Student: The target is human Stonin-2 (STON2), or possibly just one domain of it.

Its sequence is: EEEITVDVRDEFSGIVSKGDNQILQHHVLTRIHILSFLSGLAECRLGLNDILVKGNEIVLRQDIMPTTTTKWIKLHECRFHGCVDEDVFHNSRVILFNPLDACRFELMRFRTVFAEKTLPFTLRTATSVNGAEVEVQSWLRMSTGFSANRDPLTQVPCENVMIRYPVPSEWVKNFRRESVLGEKSLKAKVNRGASFGSTSVSGSEPVMRVTLGTAKYEHAFNSIVWRINRLPDKNSASGHPHCFFCHLELGSDREVPSRFANHVNVEFSMPTTSASKASVRSISVEDKTDVRKWVNYSAHYSYQVALGSIW

The starting design, an 81-residue minibinder, is: KTKTVELKVEGMDGLSKEAFRDAMKILEALSKLPGVESVRIFIEDGTVYVIYDPSKTSPEEIIKAIEEAGFKAELVSVEEK

Where on the target does it sit?

Tutor: Along an exposed strand, Asn56 to Val59, and the residues around it. All structures and effects on binding here are computed, with nothing measured in a laboratory.

The binder lays its second strand alongside, and its Val39, Ile41 and Ile43 form backbone hydrogen bonds with that stretch. From the binder's first helix, Phe20, Ala23, Met24 and Leu27 gather around the target's Ile58. Salt bridges link the binder's Arg40 to target Glu57, and its Glu44 and Asp45 to target Arg61.

Student: What does I41N do to the starting design?

Tutor: That mutant scores far below it, so the start remains the current lead. The binder's Ile41 pairs its backbone with target Glu57 and Val59 and rests against Ile58. With asparagine, the binder cannot be placed reliably. A polar amide is probably a poor neighbour for the target's hydrophobic Ile58, though there are no trustworthy new contacts to confirm that.

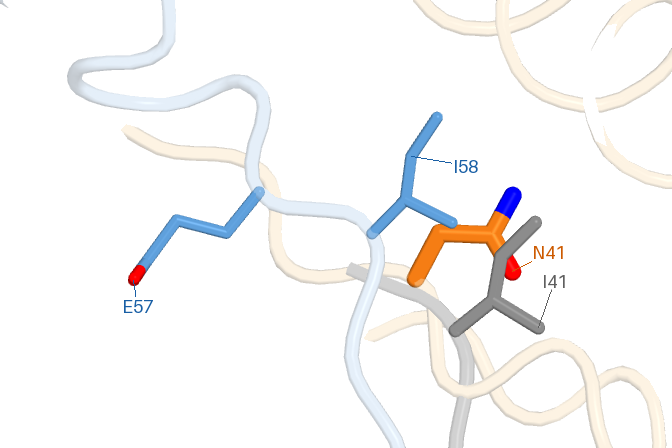
The I41N substitution is shown with the old side chain in gray, the new one in orange, and target Glu57 and Ile58 in blue. The close-ups each come from a single predicted structure, whose polar contacts are dashed; a bond that most other predictions lack is treated as absent in the text.

Student: How about L27M together with I41V?

Tutor: The predicted effect is positive, and this mutant becomes the current lead. In the binder's first helix, Met27 keeps leucine's contacts with target Asn56 and Ile58 and also reaches Glu57. On the binder's strand, Val41 preserves the backbone bonds but loses touch with target Ile58. Flexible methionine may follow the target strand more closely, but the gain belongs to the pair.

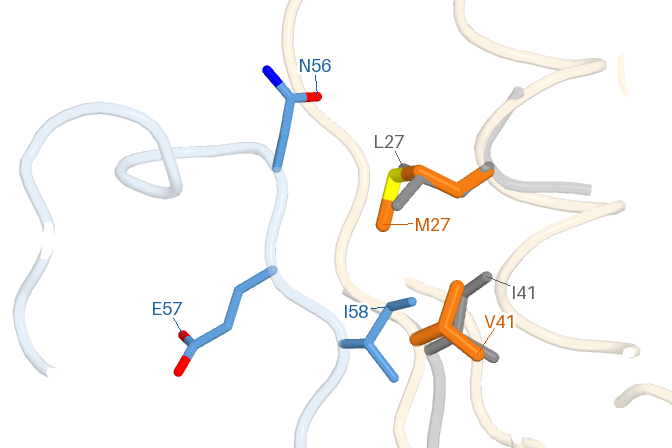
I41V and L27M appear with target Asn56, Glu57 and Ile58.

Student: What happens with S38T, R40H and E44R?

Tutor: This mutant scores far below the current lead and is dropped. In the lead, the binder's Ser38 lies against target Gly55, while its Arg40 and Glu44 form salt bridges with target Glu57 and Arg61, respectively. The mutant has no dependable predicted position. Histidine is shorter than arginine and mostly uncharged, and E44R would put a positive charge by the target's Arg61, so spoiled charge pairing is plausible. No single substitution can be blamed.

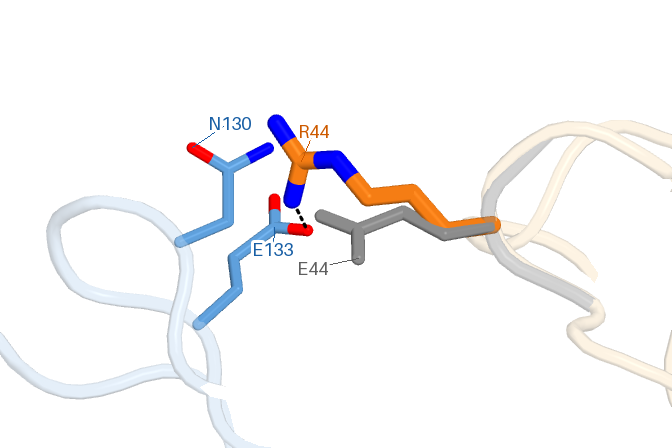
E44R is shown with target Asn130 and Glu133, the old binder superimposed on the new pose.

Student: And L15R, F20I and E44Q?

Tutor: Their predicted effect is negative, so the current lead stays. The binder's loop residue Leu15 has a backbone bond to target Asp287 and touches Thr289. Arginine instead forms a salt bridge with Asp287 and leans on Glu286. The binder's Phe20 sits on target Ile58, whereas isoleucine meets Val88 and Val94. Its Gln44 trades the salt bridge with target Arg61 for a hydrogen bond to the backbone of Gln62.

The binder's Arg40 also loses its bridge to target Glu57, while its Ser16 gains hydrogen bonds to target Glu43 and Arg45. This suggests a shifted binder whose new contacts do not repay the lost ones.

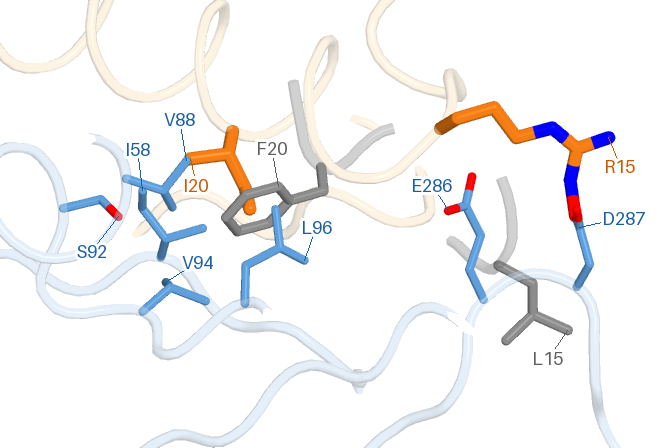
F20I and L15R are drawn with target residues including Ile58, Val88, Val94, Glu286 and Asp287.

Student: What comes of L15P, S16T, F20W and E37K?

Tutor: The mutant scores above the current lead and replaces it. The binder's Pro15 retains the backbone bond to target Asp287 and the contact with Thr289, and adds packing against Leu60 and Asp287. Its Trp20 spans target Ile58 and Arg45, where the previous lead's phenylalanine meets only Ile58. Its Thr16, like serine, just grazes target Asp287, and its Lys37 brushes target Lys54 and Asn56, where glutamate has no lasting contact.

Elsewhere, binder Phe42 reaches target Ile64 and binder Thr47 hydrogen-bonds to target Arg61, although binder Val39 loses its backbone bond to target Gly55. A broader ring and a stiffer loop could both help, but their contributions cannot be separated from the rest.

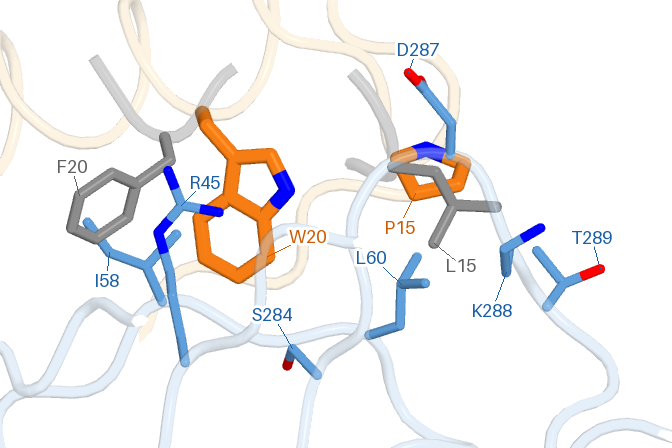
L15P and F20W are shown among target residues including Arg45, Ile58, Leu60, Asp287 and Thr289.

Student: How do K17R, S31Q and Y49W fare?

Tutor: They score about level with the current lead and are not kept. On the binder's first helix, Lys17 simply touches target Glu286, while arginine forms salt bridges with both Glu43 and Glu286. The binder's Gln31 gains a hydrogen bond to target Asn56, and position 49, on its third strand, has no steady contact either way. Hydrogen bonds to target Gly55 appear, but the binder's Val41, Phe42 and Thr47 lose their respective contacts with target Ile58, Ile64 and Arg61. Gains and losses may cancel.

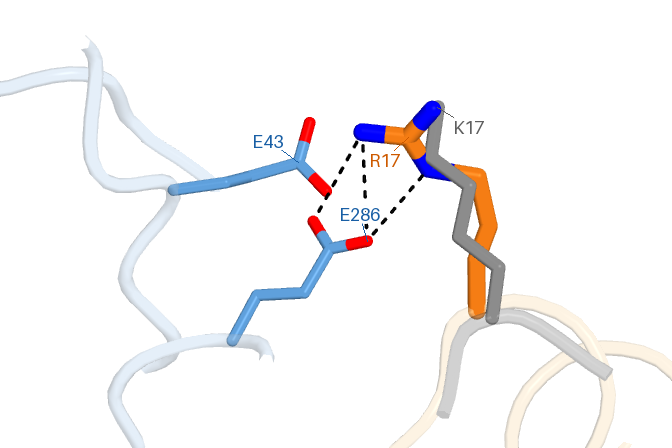
K17R appears with target Glu43 and Glu286.

Student: What about K37Y with F42V?

Tutor: The predicted effect is strongly negative, and the current lead stands. The binder's Tyr37 only skims target Asn56, much as lysine does. Its Phe42, however, lies across target Val59, Arg61 and Ile64, and valine reaches only Arg61. Binder Glu44 also loses its salt bridge with target Arg61 and its contact with Leu60, and binder Val41 comes off target Ile58, although the backbone bond to target Gly55 returns. Losing the ring seems the likelier cause, but F42V is not tested alone.

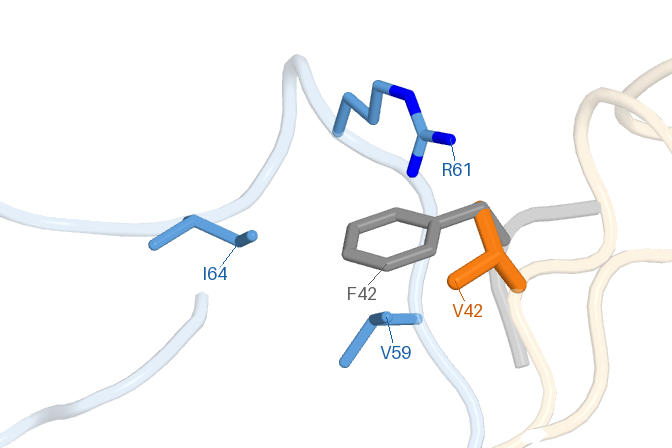
F42V is drawn with target Val59, Arg61 and Ile64.

Student: And E18R with S38A?

Tutor: The predicted effect is roughly neutral, so neither is carried forward. The binder's helix position 18 has no stable target contact with either charge, and its Ala38 lies against target Gly55 as serine does. The backbone bond to Gly55 returns, while some packing on target Glu57, Ile58 and Ile64 goes. The serine hydroxyl appears dispensable.

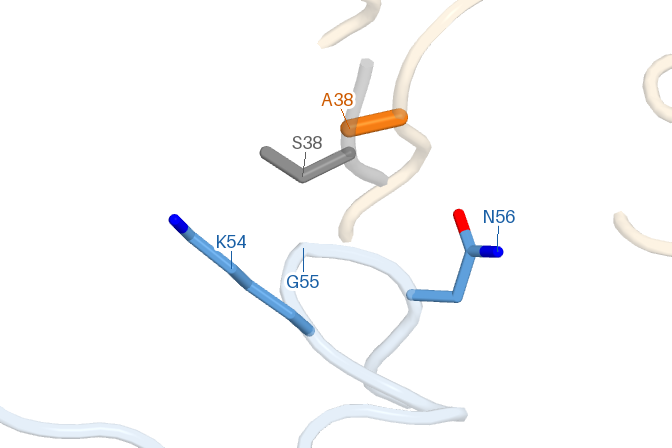
S38A is shown with target Lys54, Gly55 and Asn56.

Student: What does K17R do when paired with V41I?

Tutor: This mutant scores slightly above the current lead and takes its place. The binder's Arg17 again replaces lysine's simple contact with salt bridges to target Glu43 and Glu286. Its Ile41 makes the same backbone bonds as valine, which in the outgoing lead also touches target Ile58. Binder Phe42 loses target Ile64, and binder Thr47 loses target Arg61. Arginine's broad charged group may suit the acidic pair, though it brings no net gain alongside S31Q and Y49W.

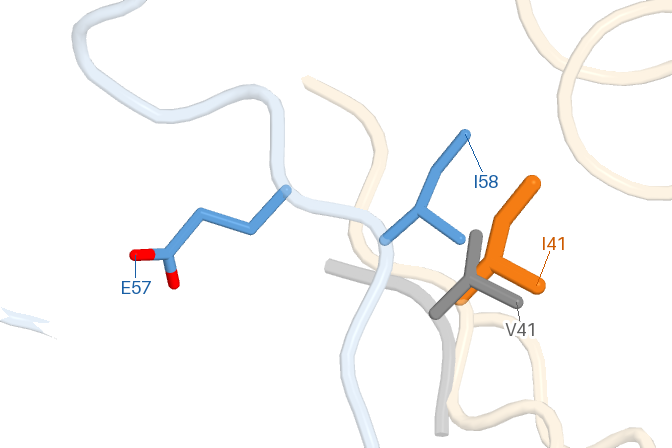
V41I appears with target Glu57 and Ile58.

Student: Then what does I41V do alone?

Tutor: It scores about the same, and the current lead keeps isoleucine. Valine preserves the backbone bonds to target Glu57 and Val59 but loses contact with Ile58, while binder Arg40 gains packing against target Glu57. Either branched hydrophobic residue seems to serve, perhaps because both favor a strand conformation far more than asparagine does.

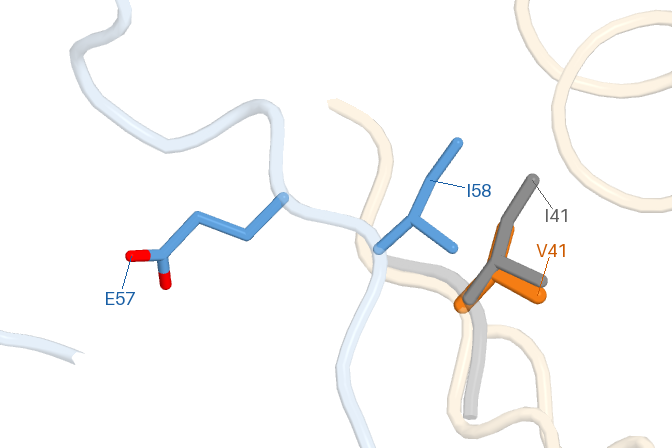
I41V is drawn beside target Glu57 and Ile58.

Student: How does T16Y turn out?

Tutor: There is essentially no predicted effect, and it is left out. The binder's Thr16 hardly reaches target Asp287, whereas tyrosine hydrogen-bonds to target Arg45 and Ser284 and lies against Leu60, Glu286 and Asp287. Binder Phe42 regains target Ile64, and binder Pro15 loses target Leu60. The contacts do not explain why so much added interaction brings no benefit.

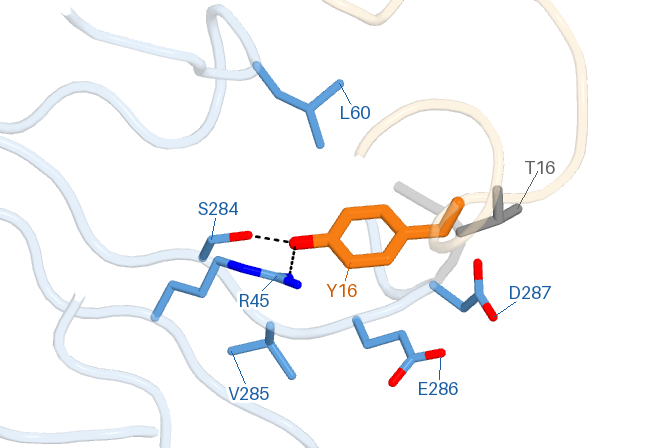
T16Y is shown with target Arg45, Leu60 and Ser284 through Asp287.

Student: And S31Q by itself?

Tutor: It scores on a par with the current lead, which is unchanged. Serine at this binder helix position has no steady contact, and glutamine only brushes target Asn56. Binder Met24 also picks up target Val94. Position 31 looks peripheral.

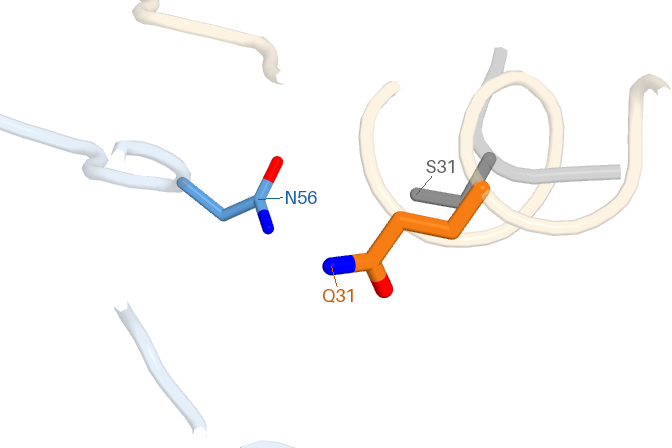
S31Q appears with target Asn56.

Student: What if S31Q comes with R21E and M24L?

Tutor: The predicted effect is again neutral, and none is retained. The binder's position 21 makes no lasting contact as arginine or glutamate, its Leu24 rests on target Ile58 as methionine does, and its Gln31 grazes target Asn56. Binder Ser38 gains a hydrogen bond to the backbone of target Gly55, while binder Arg17 comes near the like-charged target Arg45. Leucine apparently fills the same hydrophobic role as methionine here.

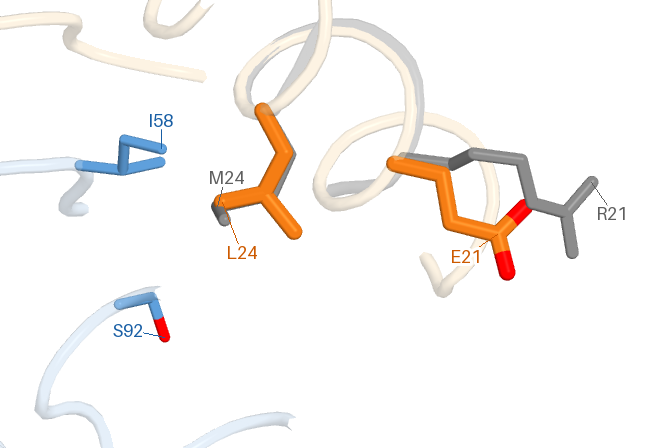
M24L and R21E are drawn with target Ile58 and Ser92.

Student: And R21E and S31Q with I41V?

Tutor: This mutant scores about even with the current lead and does not replace it. The binder's Glu21 has no steady contact, and its Gln31 just reaches target Asn56. Its Val41 again keeps the backbone bonds while leaving target Ile58, and its Arg40 settles against target Glu57. That agrees with the neutral results for S31Q and I41V separately.

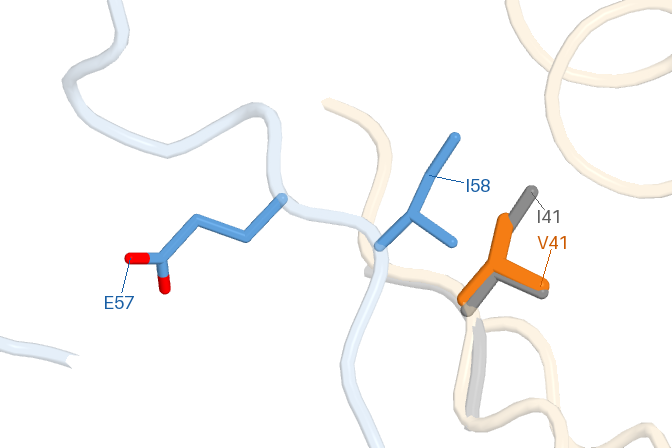
I41V is shown next to target Glu57 and Ile58.

Student: Which design comes out best overall?

Tutor: The one reached with K17R and V41I. It scores far above the start, and its interface is predicted with moderate confidence. It carries L15P, S16T, K17R, F20W, L27M and E37K, with position 41 back at isoleucine.

Its sequence is: KTKTVELKVEGMDGPTREAWRDAMKIMEALSKLPGVKSVRIFIEDGTVYVIYDPSKTSPEEIIKAIEEAGFKAELVSVEEK

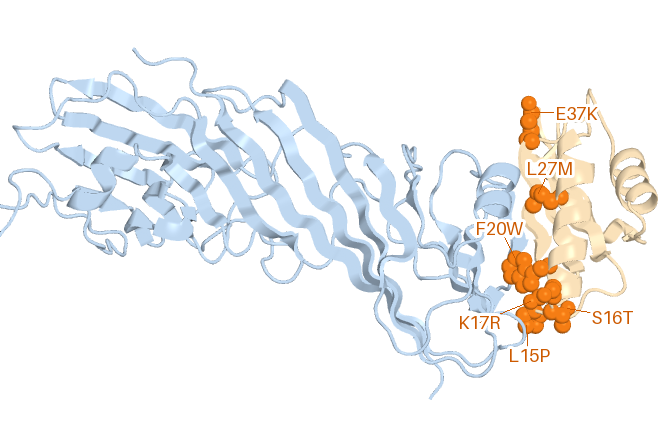
The whole final complex has the target in pale blue and the binder in pale orange, with side chains that differ from the start as orange spheres.

Student: So what does this target want from a binder?

Tutor: The predictions favor backbone pairing from binder positions 39, 41 and 43 to the target's Asn56 to Val59, with isoleucine or valine at 41. They favor a hydrophobic helix face over target Ile58, supplied here by the binder's Trp20, Ala23, Met24 and Met27, with leucine tolerated at 24. Beside it, the best binder puts Pro15 against target Leu60 and the ring of Phe42 across target Val59 and Arg61.

They also favor matching charges: binder Arg40 at target Glu57, binder Glu44 and Asp45 at target Arg61, and, more tentatively, binder Arg17 between target Glu43 and Glu286. The changes tried at binder positions 18, 21, 31 and 49 offer little, as does tyrosine at 16, so extra contacts alone do not ensure better predicted binding.

The clearest thing to avoid is asparagine at binder position 41. Judging from combined substitutions, the predictions also disfavor replacing the aromatic rings at 20 and 42 with smaller side chains, or removing or reversing the charges at 40 and 44.